# Minibinder design against a Streptomyces mercuric resistance regulator

An exposed leucine, set in a helix among alanines and glutamates, marks this site on the mercuric resistance operon regulatory protein of an unclassified Streptomyces. All structures and binding effects here were predicted by models, and none is an experimental finding.

Target sequence: MSDQEEAREEPREYRMKELADAAGITVRTVRFYRERGLIPPPRREGRIAWYDAHHLARLRTIAALLERGHTLNGIADLATAFESGRDVGEVLGLGEPTEETPVRLTPEALADHFEGEVTAENLATALELGYLATDGDDLVHISRRLLDVSAALVREGVPLAAVFDAARQVRTHADALAELFATTLQTHAGATDPRTLRPLAKSVVDAELSMALDRHLRKG

Starting binder, 65 residues: SMSEKEQTIELYRLFAELGIDDVREAAFLKKKAKRLMKEDGMTLEEVKEKFKAAADDDDDDDDDD

The predicted pose of the binder on its target:
């Protein structure tokens, strides 16, 4: 293209070893990820493969997802969210990956998933609440399991609007519980690896919720 | 300055207000709206007014009145 479109600093480009070094992994691992379609193909100049900042960002995102307990198969399912050369956090507007696996779908597929309960208003609400993000003409849901559970509730006759209202309230309580555990553990177990403590906190919440459900549903 | 997500929310809510509640139709119109903004340089407000005007014409039985 024109020289003026290039007048600014060029993006950093990497040979495979440079990319691997920058990402803190081996060349073998980079090659493995490429062969599995977890990173996009390089730009070719004859036999020479060039990688760029998008490849590095993708490798760092894969590493972050693996650290959060995702599997490579689960990350491969996210491949469509990475087609724009951005990491999942950028697409979702969340910053850092979470333990939840996002899923990309067309608005048509989303409508099919919910058996016609999705409306323009519901869709706007889901975007506003942060359960959905946009990626071009497609949508990205932040959590496959929340998506699936929401659809299951709708199939059981709960209106989607009521599902959203419940989800918003559950989120409020989850935020409060997370703050409580973060404070308690920081105060009393600050030297302990948070990865050890996270499942314990979740188990406490799960046990208490289970007992509370017994009380409320039995009361009928 | 509005993010792409905020623009999308406004468009879907506009479409719902205009009675276009079918997600497939709304998604098609959202795609058209984003093209007008990107390719024709229209602002979000100009696009919204365009869709409102089109809906008013559809509500009239006689365009000559």
């Amino acid at each position: 293209m024109s020289d003026q479109e290039e007048a600014r600093e060029e993006p950093r480009e990497y040979r495979m070893k440079e990319l691997a070094d920058a990402a803190g992994i081996t060349v073998r691992t980079v090659r493995f990820y490429r062969e599995r379609g977890l990173i996009p193909p390089p730009r070719r100049e004859g036999r020479i493969a060039w990688y760029d900042a998008h490849h590095l960002a993708r490798l760092r995102t894969i590493a972050a997802l693996l650290e959060r307990g995702h599997t490579l198969n689960g990350i491969a399912d996210l491949a469509t969210a990475f087609e724009s050369g951005r990491d999942v956090g950028e697409v979702l507007g969340l910053g850092e990956p979470t333990e939840e696996t996002p899923v990309r779908l067309t608005p048509e597929a989303l409508a099919d998933h919910f058996e016609g309960e999705v409306t323009a208003e519901n869709l706007a609400t889901a975007l506003e609440l942060g359960y959905l993000a946009t990626d071009g003409d497609d949508l990205v849901h932040i959590s496959r399991r929340l998506l699936d559970v929401s659809a299951a509730l709708v199939r059981e006759g709960v209106p989607l609007a009521a599902v959203f209202d419940a989800a918003r309230q559950v989120r409020t309580h989850a935020d409060a519980l997370a703050e409580l555990f973060a404070t308690t553990l920081q105060t009393h177990a600050g030297a302990t690896d948070p990865r050890t403590l996270r499942p314990l906190a979740k188990s406490v919440v799960d046990a208490e919720l289970s007992m509370a459900l017994d009380r409320h549903l039995r009361k009928g | 300055s509005m993010s792409e997500k905020e623009q999308t929310i406004e468009l879907y809510r506009l479409f719902a207000e205009l009675g276009i509640d079918d997600v497939r139709e709304a998604a098609f119109l959202k795609k058209k709206a984003k093209r007008l903004m990107k390719e024709d340089g229209m602002t979000l407000e100009e696009v919204k007014e365009k869709f409102k005007a089109a809906a008013d014409d559809d509500d009239d039985d006689d365009d000559d009145d």

The binder's first helix lay along target Ala120 to Glu128, a stretch including that leucine, Leu127. Its second helix reached target Pro107, Glu108 and Asp137. Each round mutated the running best.

## Round 1: A16R, R24Y, A27L

Under A16R, R24Y and A27L, predicted affinity fell sharply, and no reliable pose emerged. Binder Ala16 and Ala27 had rested against target Glu121 and Pro107, while Arg24 had formed a salt bridge with target Asp112. Tyrosine cannot replace that charge, and both alanine sites gained bulk, but the effects could not be separated.

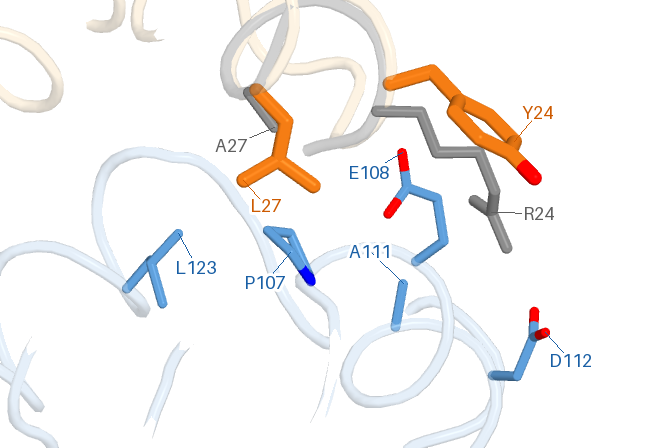
R24Y and A27L laid onto the earlier pose near target Pro107, Glu108 and Asp112, with old side chains gray, new ones orange and target residues blue. These views use one predicted model apiece and draw its polar contacts as dashes; the text counts only contacts that most of the models share.

## Round 2: T8V, Y12L, R24K

For T8V, Y12L and R24K, the computed binding verdict was unfavorable. Binder Val8 only grazed target Thr134, which threonine had leaned on, and Leu12 traded target Leu127 for Ala124. Binder Lys24 stayed against target Glu108 but lost the Asp112 salt bridge, and Lys5 lost a hydrogen bond to the backbone of target Leu132. These losses may have added up.

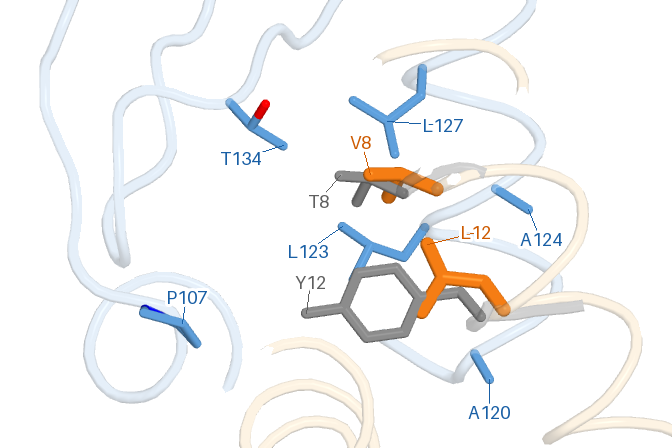
Y12L and T8V beside target Leu123, Ala124, Leu127 and Thr134.

## Round 3: T8M, D21P, V23A

T8M, D21P and V23A were predicted to destabilize the complex severely, leaving its arrangement uncertain. Binder Thr8 had touched target Thr134, and Val23 had nestled among target Ala111, Val118, Thr119 and Leu123, a patch alanine would fill less well. In the binder's loop, Asp21 had made a backbone hydrogen bond with target Ala120. Proline lacks an amide hydrogen and restricts the backbone, so it may have disturbed this pairing.

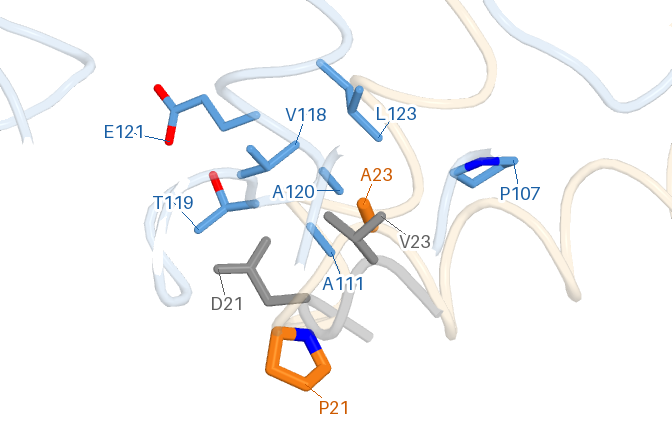
V23A and D21P near target Val118, Thr119, Ala120 and Leu123.

## Round 4: E4Q, K5N, R13V

Against the running best, the E4Q, K5N, R13V variant ranked far lower for predicted binding and had no dependable pose. Binder Glu4 had hardly met the target, but Lys5 had hydrogen-bonded to the backbone of target Leu127 and Leu132, a long reach for asparagine. Binder Arg13 had paired with target Glu121 and Glu128, which valine cannot do.

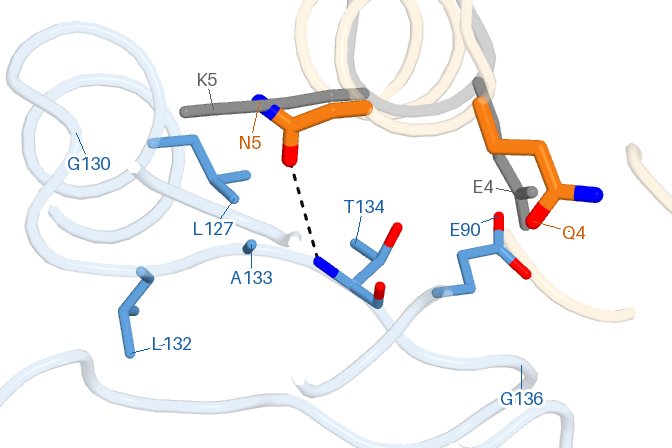
K5N and E4Q near target Leu127, Leu132, Thr134 and Gly136.

## Round 5: D21N, K31R, L36M

With D21N, K31R and L36M, modelled affinity went up. Binder Asn21 kept the backbone bond to target Ala120 and added contact with Thr119. Binder Arg31 stayed against target Asp137, as lysine had, and gained a salt bridge with Glu108. Position 36 had no lasting target contact in either form. Shedding a negative charge and adding an ion pair plausibly suited this acidic surface, although binder Tyr12 lost touch with target Leu127. All three mutations were carried forward.

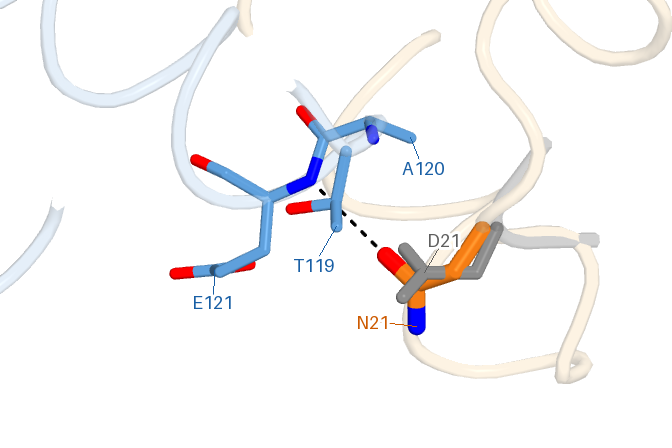
D21N beside target Thr119, Ala120 and Glu121.

## Round 6: Y12F, A26E, R31Y

The predicted verdict on Y12F, A26E and R31Y was strongly unfavorable, with no trustworthy pose. Binder Tyr12, which had lain against target Ala120 and Leu123, lost only its hydroxyl. Glu26 put an acid where alanine had brushed target Ala120, and Tyr31 removed the charge that had paired with target Glu108. The charge changes seemed the likelier causes, though neither was tested alone.

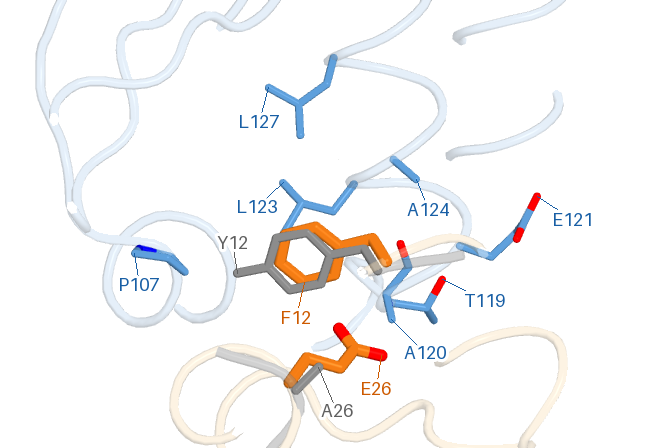
Y12F and A26E laid onto the earlier pose near target Ala120, Glu121 and Leu123.

## Round 7: K5Q, T8V, V23M

K5Q, T8V and V23M greatly destabilized the modelled complex. Locally, little looked amiss: binder Gln5 hydrogen-bonded to the backbone of target Leu127, Leu132 and Thr134, Val8 kept contact with Thr134, and Met23 exchanged target Thr119 for Leu123. However, the binder shifted, breaking the backbone bond from its Asn21 to target Ala120 and the salt bridge from its Arg24 to target Asp112. The longer methionine may have displaced the neighboring loop.

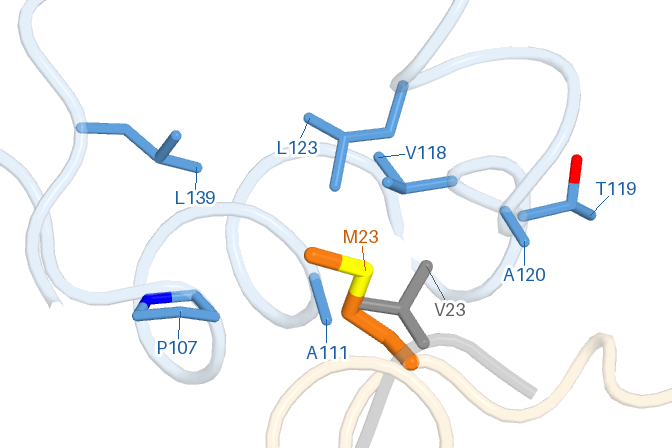
V23M among target Pro107, Ala111, Val118 and Leu123.

## Round 8: Q7F, R24K, R31K

Compared with the running best, the Q7F, R24K, R31K variant ranked lower for computed binding. Binder position 7 stayed clear of the target. The lysines at 24 and 31 kept their charge but lost the salt bridges to target Asp112 and Glu108, respectively, and binder Lys30 lost one with target Asp137. Arginine's longer reach and broader charged group may have made such pairs easier to hold.

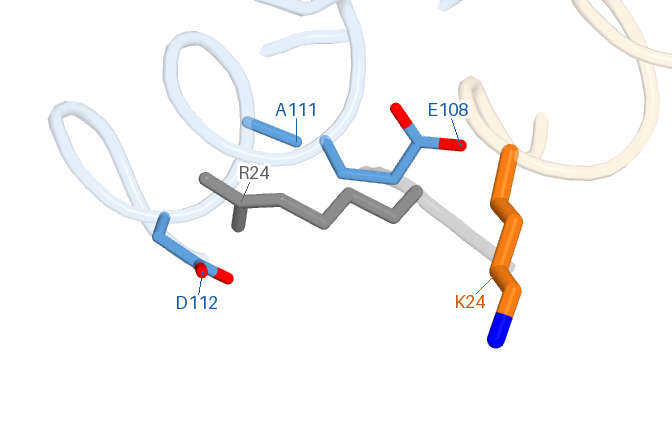
R24K beside target Glu108, Ala111 and Asp112.

## Round 9: Y12L, R13K, R24K

Under Y12L, R13K and R24K, predicted affinity held roughly steady. Binder Leu12 kept target Ala120 and Leu123 and added Ala124. Binder Lys13 paired with target Glu128 but gave up Glu121 and Ala124, and the salt bridge between binder Lys30 and target Asp137 was lost. Binder Lys24 retained the bridge to target Asp112 this time, which may partly explain the difference from rounds 2 and 8. The running best was unchanged.

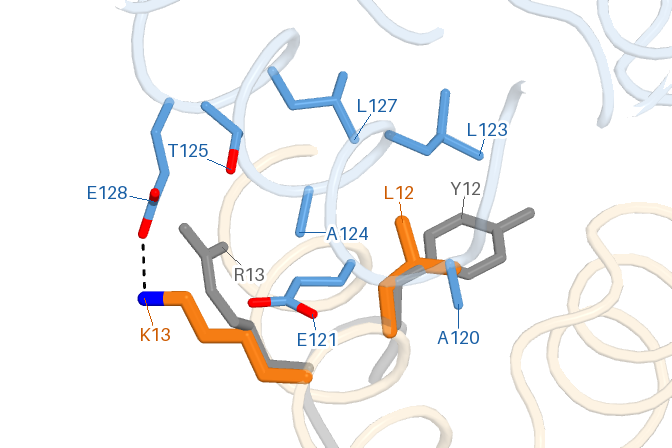
Y12L and R13K near target Glu121, Leu123, Ala124 and Glu128.

## Round 10: K5V, I9E, R13F

For K5V, I9E and R13F, the modelled verdict was heavily unfavorable. Binder Val5 lost lysine's hydrogen bonds, and Glu9 left the target, where isoleucine had covered Leu127 and Glu128. Binder Phe13 touched target Ala124 and Leu127 but gave up both salt bridges, and the binder moved. Placing an acid near target Glu128 while removing two positive charges probably worked against the site's electrostatics.

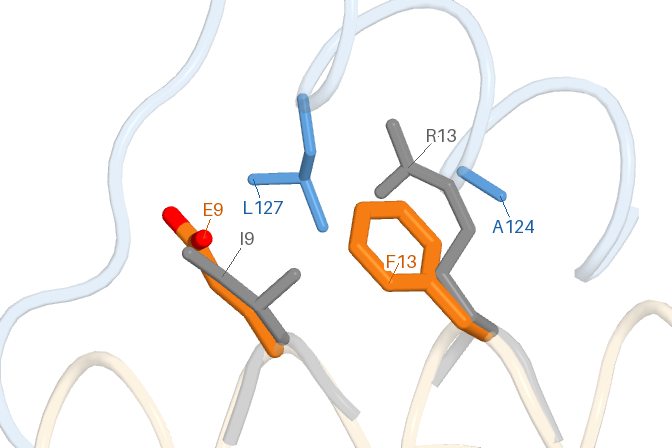
R13F and I9E near target Ala124 and Leu127, with the old binder laid onto the new pose.

## Round 11: Y12H, A27V, R31I

Y12H, A27V and R31I were computed to destabilize the complex badly, and no convincing pose was found. Binder His12 offered a more polar ring to target Ala120 and Leu123, Val27 put a branched side chain where alanine had met target Pro107, and Ile31 could not pair with target Glu108. Any of these could have contributed.

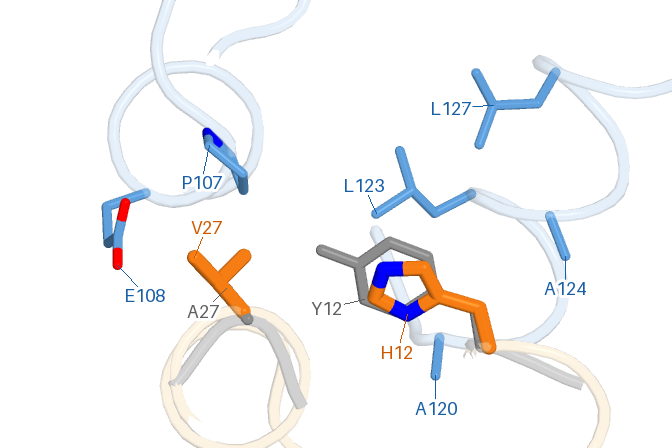
Y12H and A27V laid onto the earlier pose near target Pro107, Ala120 and Leu123.

## Round 12: R13Y, R24Y, A27L

Measured against the running best in the models, the R13Y, R24Y, A27L variant ranked far lower for binding, without a settled pose. The tyrosines removed the binder charges facing target Glu121, Glu128 and Asp112. As in round 1, Leu27 near target Pro107 came together with Tyr24, so its own effect remained unknown.

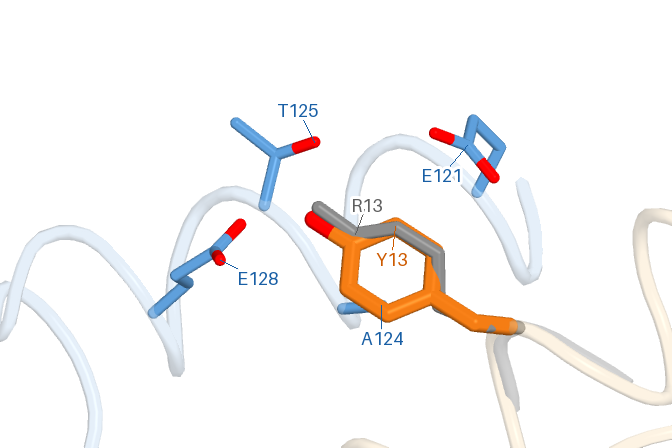
R13Y laid onto the earlier pose near target Glu121, Ala124 and Glu128.

## Round 13: R13K, A27K, R31K

With R13K, A27K and R31K, expected affinity dropped steeply, and the binder could not be placed reliably. Binder Lys13 had been tolerated in round 9, while Lys31 had lacked the bridge to target Glu108 in round 8. The new element was Lys27, whose charge may have been ill suited to the nonpolar ring of target Pro107.

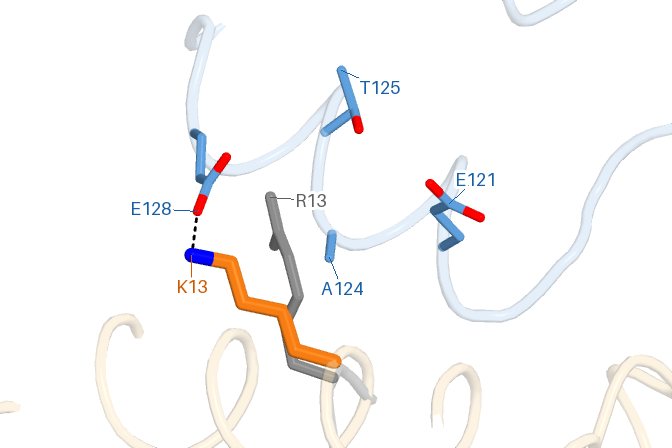
R13K near target Glu121, Thr125 and Glu128.

## Round 14: M2L, Y12F, A27M

The computed verdict on M2L, Y12F and A27M was favorable. Binder Phe12 left target Ala120, kept Leu123 and gained Ala124, Leu127 and Thr134, suggesting that this mutation was not the main problem in round 6. Binder Met27 extended beyond target Pro107 to Thr134, Asp137 and Leu139, perhaps because a flexible, unbranched, nonpolar chain could follow that surface. Position 2 made no lasting contact.

The backbone bond to target Ala120 passed from binder Asn21 to Ile20, and binder Val23 gained one with target Val118, while binder Lys5 and Thr8 lost some packing. All three mutations were kept, with the credit unresolved.

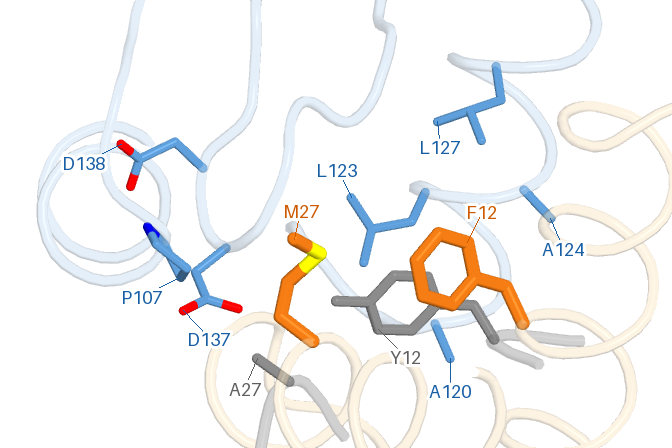
Y12F and A27M among target Pro107, Leu123, Ala124, Leu127 and Asp137.

## Round 15: E10I, E17K, K30L

E10I, E17K and K30L were predicted to stabilize the complex. Binder positions 10 and 17 had no persistent target contact before or after. Binder Leu30 only skimmed target Thr134 and gave up lysine's hydrogen bond to the Gly136 backbone. The contacts did not explain the gain, although a less negative binder might suit the acidic site. All three mutations were retained.

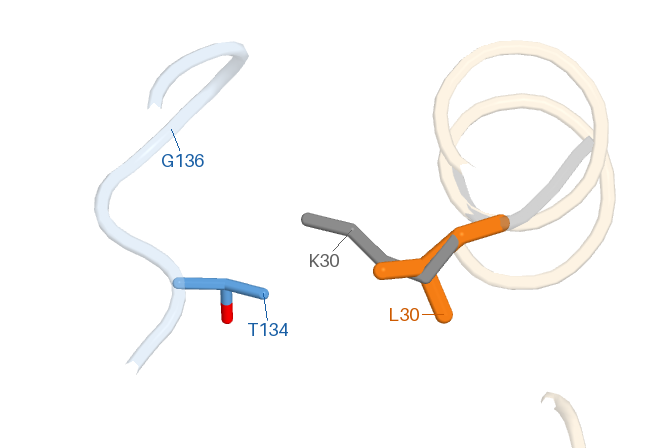
K30L beside target Thr134 and Gly136.

## The final design

The round 15 design was the best overall, with a confidently modelled interface and far better predicted binding than the start. It carried M2L, E10I, Y12F, E17K, D21N, A27M, K30L, K31R and L36M.

Final binder: SLSEKEQTIILFRLFAKLGINDVREAMFLLRKAKRMMKEDGMTLEEVKEKFKAAADDDDDDDDDD

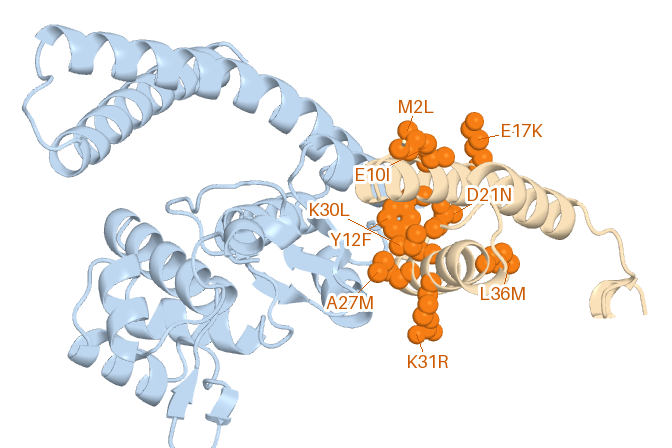
The whole final complex, with the target pale blue, the binder pale orange and side chains that differ from the start as orange spheres.

## What this target wants

The predictions favored a nonpolar center: binder Ile9 and Phe12 against target Leu127, Val23 against Ala111, Val118 and Leu123, and a flexible Met27 spanning Pro107 to Leu139. Backbone hydrogen bonds tied binder Ile20 and Val23 to target Ala120 and Val118, with a neutral Asn21 between them.

Around that center, they favored long, positive side chains. In the final model, binder Arg13 paired with target Glu121 and Glu128, Arg31 paired with Asp137, Arg24 lay against Pro107 and Glu108, and Lys5 reached the Leu127 backbone.

Because mutations always came in groups, the cautions are inferences. The predictions disfavored uncharged replacements at binder positions 5, 13, 24 and 31, acids at 9 or 26, proline at 21, a smaller or longer residue at 23, and branched or charged side chains at 27.